The target is an Hpt domain-containing protein from a Bacteroidota bacterium.

Target sequence: MHTNLDYLRKVTESNEDMMKELIVIFKDQSLQLMDQLTGALQNKDWKAIAQLAHKAKSNVAVMGMQEMADELKKLELWAREQKNTEEYGKIIEKYKLVTQEALNELKEYLI

Starting nanobody binder, numbered sequentially like the target: EVQLVESGGGVVQPGGSLRLSCVASRIILLISDMAWYRQTPGNQRDWLATIDLFGGTEYADSVKGRFTVSRDNAKNTVYLQMNSLRPEDTALYYCRDLMLGYWGQGTLVTVSS

The predicted pose of the binder on its target:
């Protein structure tokens, strides 16, 4: 299980409507970020990858996805320095897979 | 619609201090890293500082040690404390939410004797 909703329950005081709203935002941002990261990689836009990885890191952290957040932090820092570019595709594919699994875990909030 | 509203700008003498405020929606403060930028006429907006969801901060070299970003989630507000102000700090100051990408309208800071 990738998600941990402890933070979300704390900051919303377990308000179901607010939790649903935040989870819908997570879904919408995740779908956008997956497309944007894929495009930035294809264009070798390393600055864009750094900015998008930073945003993706924060987005998954809200859902308690700490392992994925750590990977995205690494991608962000590498991309700022244009280092290890051959590894970016692997991290971005992991991000897409892990995030699709996370969205499936959260599906009851998305109905 | 999400709104960000900056305030606290004004005229101050060199060496002075100001505290800027950015009021944001509750939702924004729960999901977004927040940043401060400034802009002088004819130039692009320059990043100054970022504060993440959990209180971590990062600063541009030009303001490190003089400016401090903070957040008060209970008040839905992000602050920029500006100390030791210089004439080159004269600019329109913006806050920005980094998740959804909204900008405020800006607050003017003028540093002159």
């Amino acid at each position: 299980m990738h998600t941990n909703l402890d933070y979300l329950r704390k900051v919303t005081e377990s308000n179901e409507d607010m939790m649903k709203e935040l989870i819908v935002i997570f879904k919408d941002q995740s779908l956008q970020l997956m497309d944007q990261l894929t495009g930035a990689l294809q264009n070798k836009d390393w600055k864009a990858i750094a900015q998008l990885a930073h945003k993706a890191k924060s987005n998954v952290a809200v859902m308690g996805m700490q392992e994925m957040a750590d990977e995205l932090k690494k991608l962000e820092l590498w991309a700022r320095e244009q280092k290890n570019t051959e590894e970016y595709g692997k991290i971005i594919e992991k991000y897409k897979l892990v995030t699709q699994e996370a969205l499936n875990e959260l599906k009851e909030y998305l109905i | 619609e999400v709104q960000l509203v900056e305030s606290g700008g004004g005229v101050v003498q060199p060496g002075g201090s100001l505290r800027l405020s950015c009021v944001a929606s509750r939702i924004i403060l729960l999901i977004s890293d927040m940043a401060w930028y400034r802009q002088t006429p004819g130039n692009q907006r320059d990043w100054l500082a970022t504060i993440d969801l959990f209180g971590g901060t990062e600063y541009a070299d030009s303001v490190k040690g003089r400016f401090t970003v903070s957040r008060d989630n209970a008040k839905n507000t992000v602050y920029l404390q500006m100390n030791s102000l210089r004439p080159e700090d004269t600019a329109l100051y913006y806050c920005r939410d980094l998740m959804l990408g909204y900008w405020g309208q800006g607050t003017l800071v003028t540093v002159s004797s």

Every effect on binding described here, like every structure, is computed rather than measured in a laboratory.

## Mutant 1

Q: Is M to Q at binder position 99, in CDR3, a predicted gain or loss against the incumbent, the best design so far?

A: Seemingly neither, so the starting design stays. M99 lies against target Q29, K55, S58 and N59. Glutamine keeps a hydrogen bond to the K55 backbone and trades the packing for another to Q29, plausibly an even exchange on this polar patch.

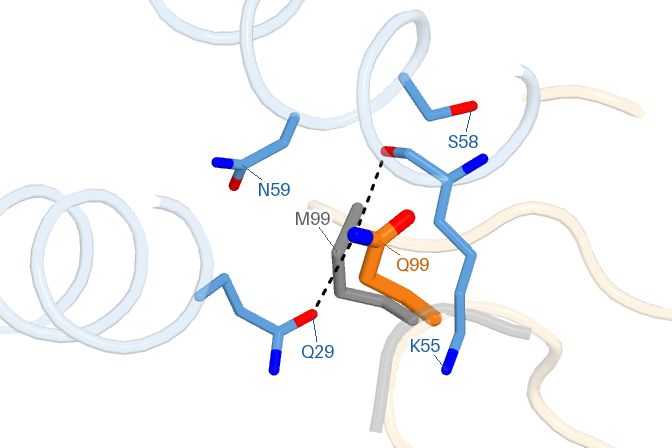
M to Q at position 99 beside target Q29, K55, S58 and N59, with the old side chain gray, the new one orange and target residues blue. The close-ups each come from a single predicted structure, whose polar contacts are dashed; the discussion ignores those that don't recur across predictions.

## Mutant 2

Q: With L to R at position 30, in CDR1, is the binder predicted to bind more tightly than the incumbent?

A: No, modelled binding is weaker. Both residues bond to target Y7 through their backbone and rest on target V11, so the contacts do not explain the loss. A charge may be unwelcome beside these largely nonpolar side chains.

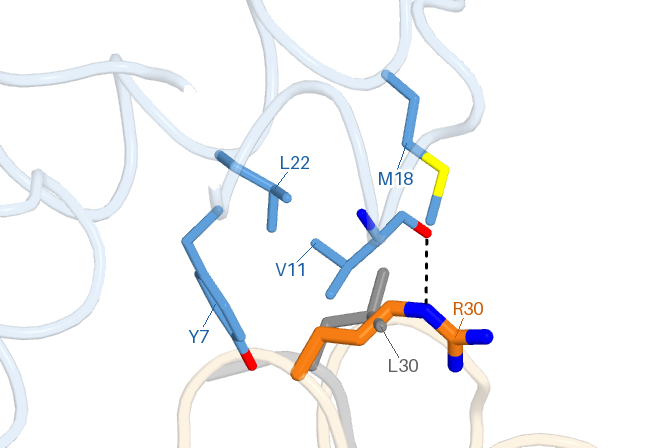
L to R at position 30, with target Y7, V11, M18 and L22.

## Mutant 3

Q: After R to K at position 26, in CDR1, is the binder expected to hold the target as well as before?

A: Yes, about as well, and the incumbent stays. R26 donates a hydrogen bond to the backbone of target V11. Lysine gives this up and leans on target M18, suggesting that the bond is replaceable.

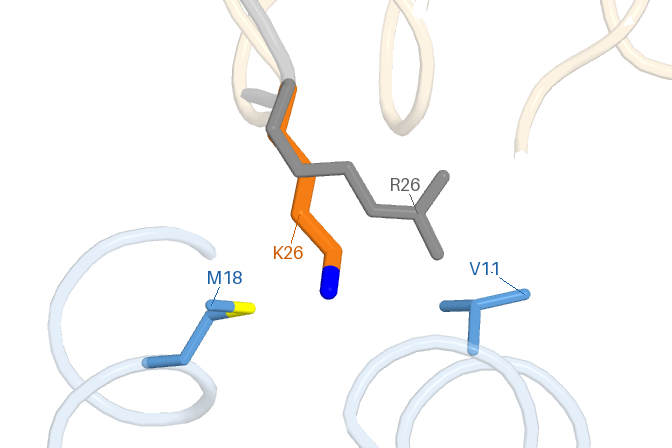
R to K at position 26, with target V11 and M18.

## Mutant 4

Q: Would you call R to I at position 26 a gain or a loss for predicted binding?

A: It looks like a wash. Isoleucine has no charge, cannot make the side-chain bond to target V11 and only grazes target M18. Position 26 therefore seems to contribute little, and R26 remains.

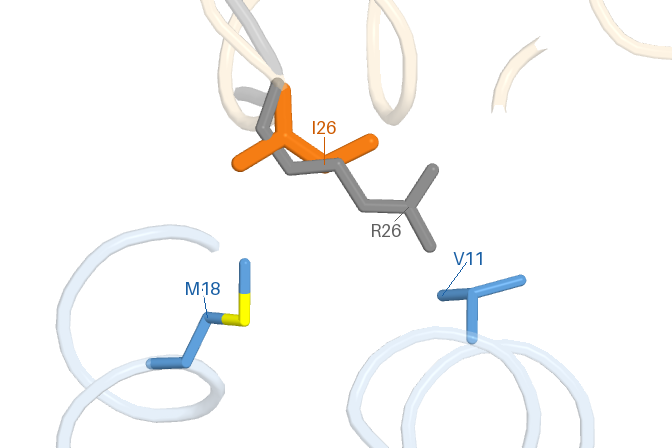
R to I at position 26, with target V11 and M18.

## Mutant 5

Q: Do R to K at position 26 and I to P at position 31 tighten modelled binding?

A: No, it is far weaker, and the mutant cannot be reliably placed on the target. K26 is harmless alone, which points to the proline. Binder I31 normally sits against the hydrophobic I25 and V62 of the target. Proline has less reach and no backbone NH, so it may both vacate that patch and distort CDR1.

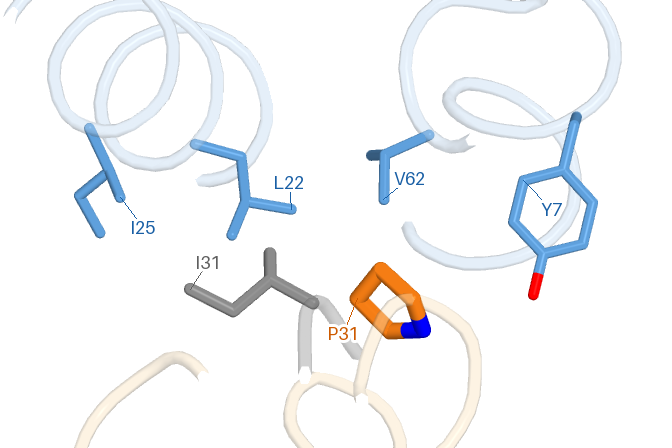
I to P at position 31, with target Y7, L22, I25 and V62.

## Mutant 6

Q: Does the predicted hold survive D to N at position 33, in CDR1, together with M to Q at position 99?

A: Yes, it is much the same, so neither substitution is adopted. D33 hydrogen-bonds to target H54 and S58, while N33 keeps only the S58 bond. Q99 again bonds to target Q29 and the K55 backbone. A negative charge at position 33 appears unnecessary.

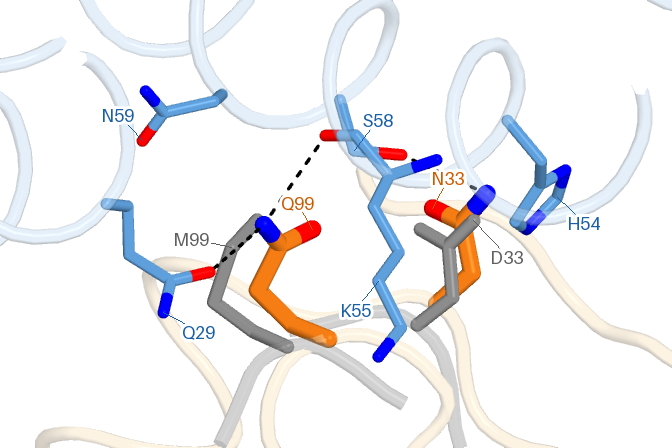
D to N at position 33 and M to Q at position 99, with target Q29, H54, K55, S58 and N59.

## Mutant 7

Q: Is M to Q at position 99 with G to D at position 101, both in CDR3, a computed gain or loss?

A: Seemingly a gain, and both substitutions enter the incumbent. G101 has no lasting contact, whereas aspartate forms a salt bridge with target K55. Q99 bonds to target Q29 and both bonds to and rests on K55. Since Q99 alone is neutral, the new charge pair is the likely cause.

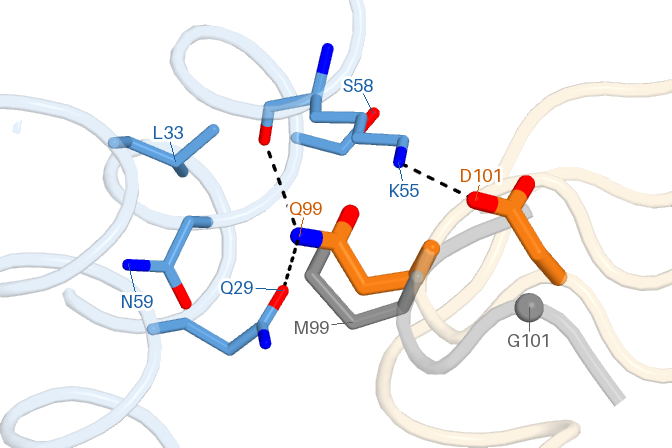
M to Q at position 99 and G to D at position 101, with target Q29, K55, S58 and N59.

## Mutant 8

Q: Do L to K at position 30 and L to T at position 100, in CDR3, give tighter predicted binding?

A: No, it is weaker. K30 keeps leucine's contacts and adds target M18 and L22, but brings a charge to a greasy surface, as arginine does. The shorter T100 loses leucine's contact with target Q29. Binder D33 also lets go of target S58, and binder E58 of target R80. Either substitution could be responsible.

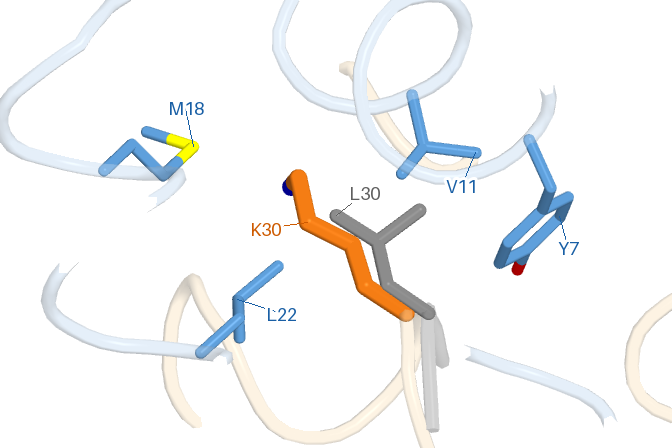
L to K at position 30, with target Y7, V11, M18 and L22.

## Mutant 9

Q: With I to E at position 27, in CDR1, should the binder hold on as well as before?

A: No, its predicted hold is far poorer. In the incumbent, I27 nestles against target M18, E21 and L22. Glutamate keeps only the M18 contact and puts a negative charge near E21. Lost hydrophobic packing and repulsion probably add together.

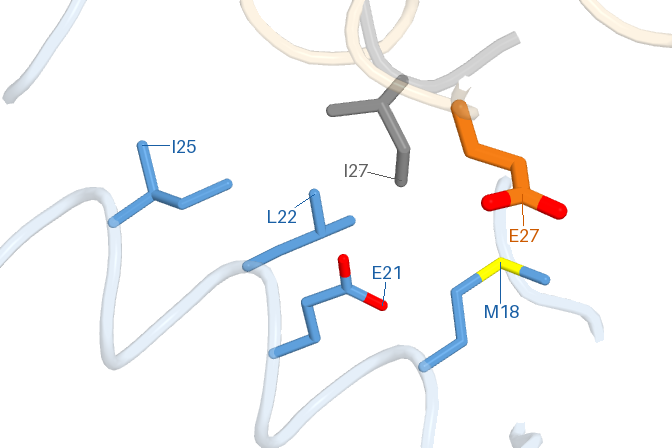
I to E at position 27, with target M18, E21, L22 and I25.

## Mutant 10

Q: What about L to R at position 53, in CDR2, with Q to I at position 99: a predicted gain or loss?

A: Seemingly a large loss. L53 just brushes target Y7, S58 and V62, and arginine brings a charge there without an evident partner. I99 touches target S58 but loses glutamine's hydrogen bonds to target Q29 and K55. The salt bridge from binder E58 to target R80 also goes. This mutant alone cannot divide the blame.

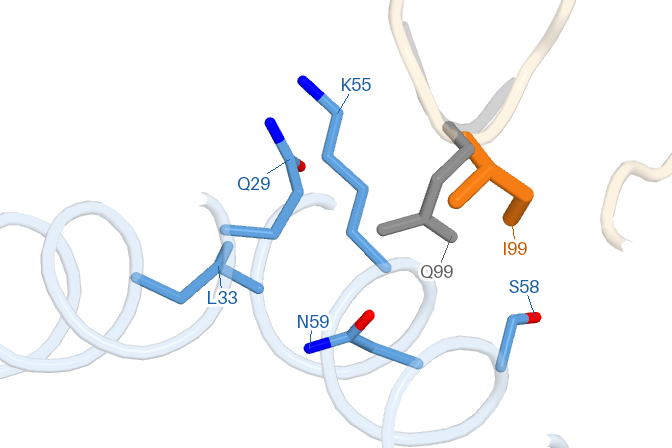
Q to I at position 99, with target Q29, K55, S58 and N59.

## Mutant 11

Q: Does G to P at position 56, in CDR2, make the modelled binding tighter?

A: Yes, and P56 joins the incumbent. Neither residue has a stable contact with the target, so the effect is presumably indirect, with proline stiffening a flexible loop. Nearby, binder D52 gains a salt bridge to target K57, and binder F54 and I31 gain contact with target V62, although binder Q99 loses some contacts.

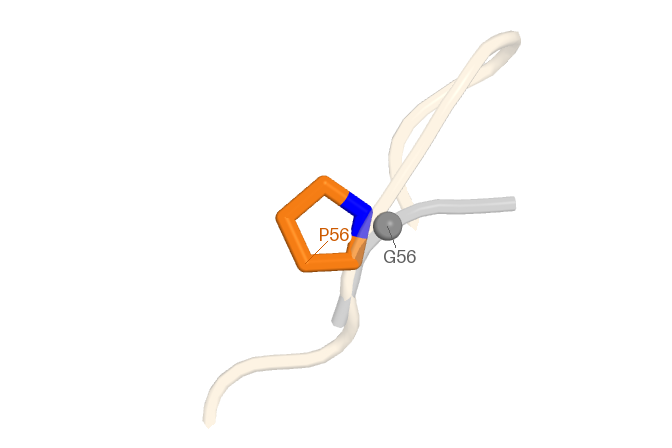
G to P at position 56, with no target residue close enough to draw.

## Mutant 12

Q: Is the expected hold preserved by D to P at position 33 and D to Y at position 101?

A: No, the binder is predicted to hold less well. P33 rests on target H54 and S58 but cannot make aspartate's hydrogen bonds. Y101 lies against target K55 without a salt bridge. Both replace polar interactions with simple packing, and either may account for the decline.

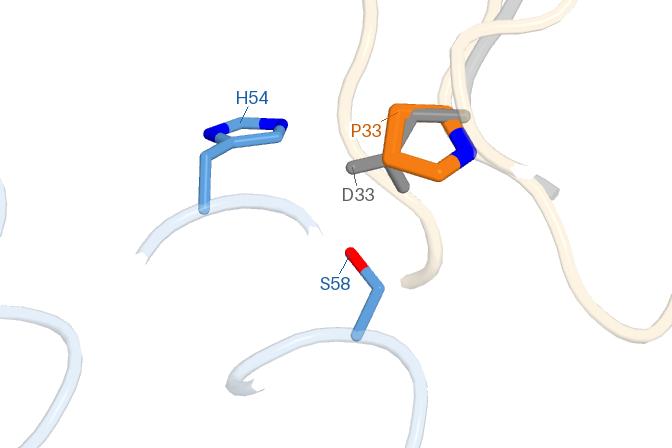
D to P at position 33, with target H54 and S58.

## Mutant 13

Q: Is Q to L at position 99 with L to Q at position 100 a gain or a loss in the prediction?

A: Apparently a loss. L99 contacts target Q29 and N59 but gives up the hydrogen bond to the K55 backbone. Q100 only skims target I25 and Q29, where leucine sits against Q29. The composition is unchanged, so where each side chain sits seems to matter.

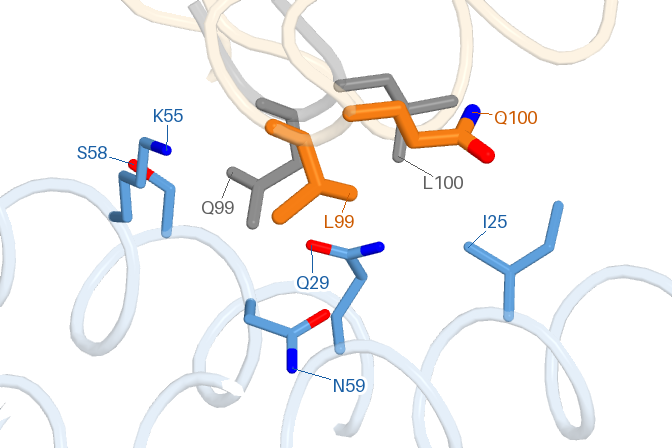
Q to L at position 99 and L to Q at position 100, with target I25, Q29, K55, S58 and N59.

## Mutant 14

Q: With D to Y at position 52, in CDR2, and D to G at position 101, is tighter binding predicted?

A: No, weaker binding is. Y52 leans on target H54 instead of pairing with target K57, and G101 abandons target K55. Binder E58 also loses target R80. The substitutions cannot be separated, but the result fits a basic surface that favors acidic partners.

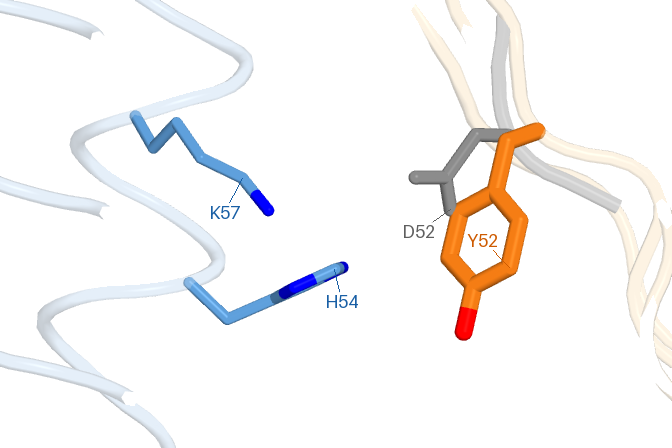
D to Y at position 52, with target H54 and K57.

## Mutant 15

Q: After L to M at position 30 and D to N at position 33, does the modelled binder hold on as well?

A: Yes, and even better, so both are carried forward. M30 keeps the contacts with target Y7 and V11 and reaches target M18 without introducing a charge. N33 keeps the bond to target S58 and now rests on H54 rather than bonding to it. The earlier neutral result with N33 hints that methionine matters more, but neither is tried alone.

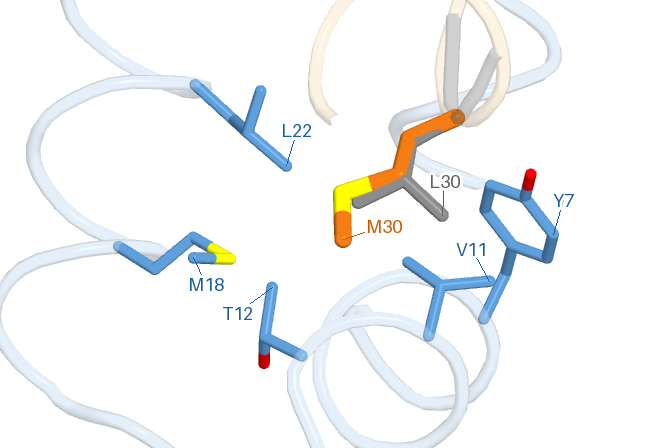
L to M at position 30, with target Y7, V11, T12, M18 and L22.

## Mutant 16

Q: On its own, is L to R at position 53 a predicted gain or loss?

A: Seemingly a large loss. Leucine lightly touches target Y7 and V62. Arginine presses on V62, while binder N33 loses target H54 and S58 and binder I31 loses target I25. The long, charged side chain may dislodge its neighbors, and could also explain the earlier loss alongside I99.

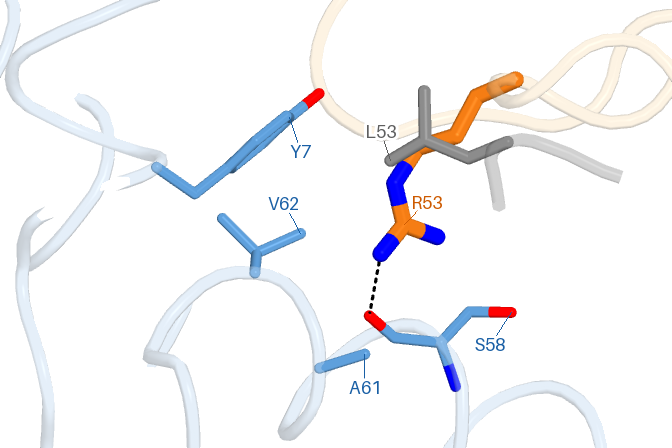
L to R at position 53, with target Y7, S58, A61 and V62.

## Mutant 17

Q: Does L to W at position 100 tighten predicted binding relative to the incumbent?

A: No, it weakens it. Tryptophan contacts target I25 in place of Q29, and the loss comes even though binder Q99 regains its bond to Q29. The bulky ring may fit this spot less well than leucine.

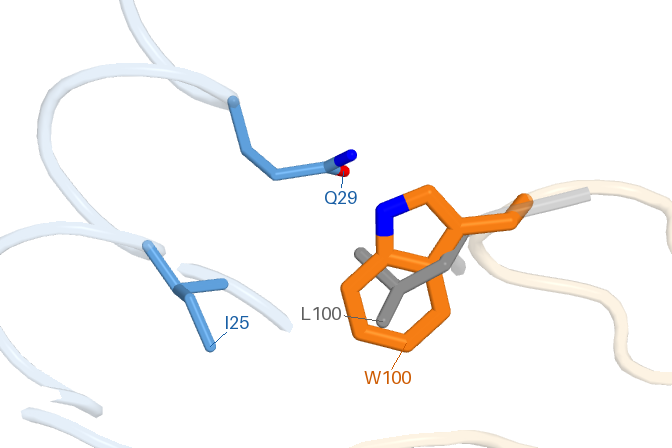
L to W at position 100, with target I25 and Q29.

## Mutant 18

Q: With F to V at position 54 and E to I at position 58, both in CDR2, is the binder expected to hold as before?

A: No, the predicted hold is far weaker. Binder F54 covers target Y7, A61 and V62, and binder E58 pairs with target R80. Neither replacement keeps a lasting contact. An aromatic anchor and a salt bridge disappear together, so their separate shares are unknown.

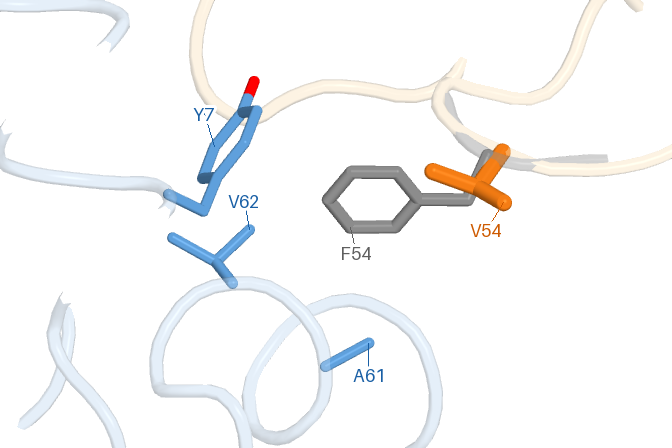
F to V at position 54, with target Y7, A61 and V62.

## The resulting design

The best design overall is mutant 15, which carries M30, N33, P56, Q99 and D101. It is predicted to bind far better than the starting nanobody, with a confidently modelled interface.

Final sequence: EVQLVESGGGVVQPGGSLRLSCVASRIILMISNMAWYRQTPGNQRDWLATIDLFGPTEYADSVKGRFTVSRDNAKNTVYLQMNSLRPEDTALYYCRDLQLDYWGQGTLVTVSS

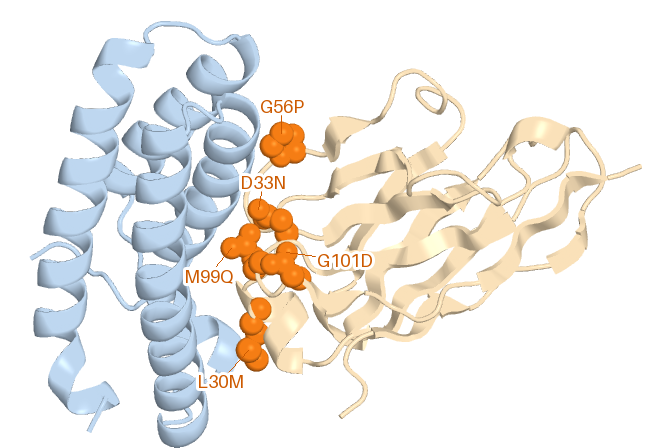
The final complex, with the target pale blue, the binder pale orange and side chains that differ from the start as orange spheres.

## What this target wants

The predictions favor uncharged, hydrophobic side chains on the nonpolar parts of the target's helices. Binder I27 meets target L22 and E21, M30 meets V11 and M18, I31 meets I25 and V62, and F54 covers Y7, A61 and V62. At binder position 100, leucine against target Q29 fares best among the residues tried.

The polar side of the site favors acids and hydrogen-bonding groups. Binder D101 pairs with target K55 and binder E58 with target R80, while binder D52 bonds to target H54 in the final model. N or D at position 33 suits target S58, and Q or M at position 99 suits K55. Proline at position 56 appears to help through loop shape, and position 26 is tolerant.

The predictions disfavor an acid at binder position 27, positive charge at 30 or 53, proline at 31 and tryptophan at 100. Removing the binder's acids at 52, 58 or 101, or shrinking F54, also accompanies weaker predicted binding, though only in mutants with a second substitution.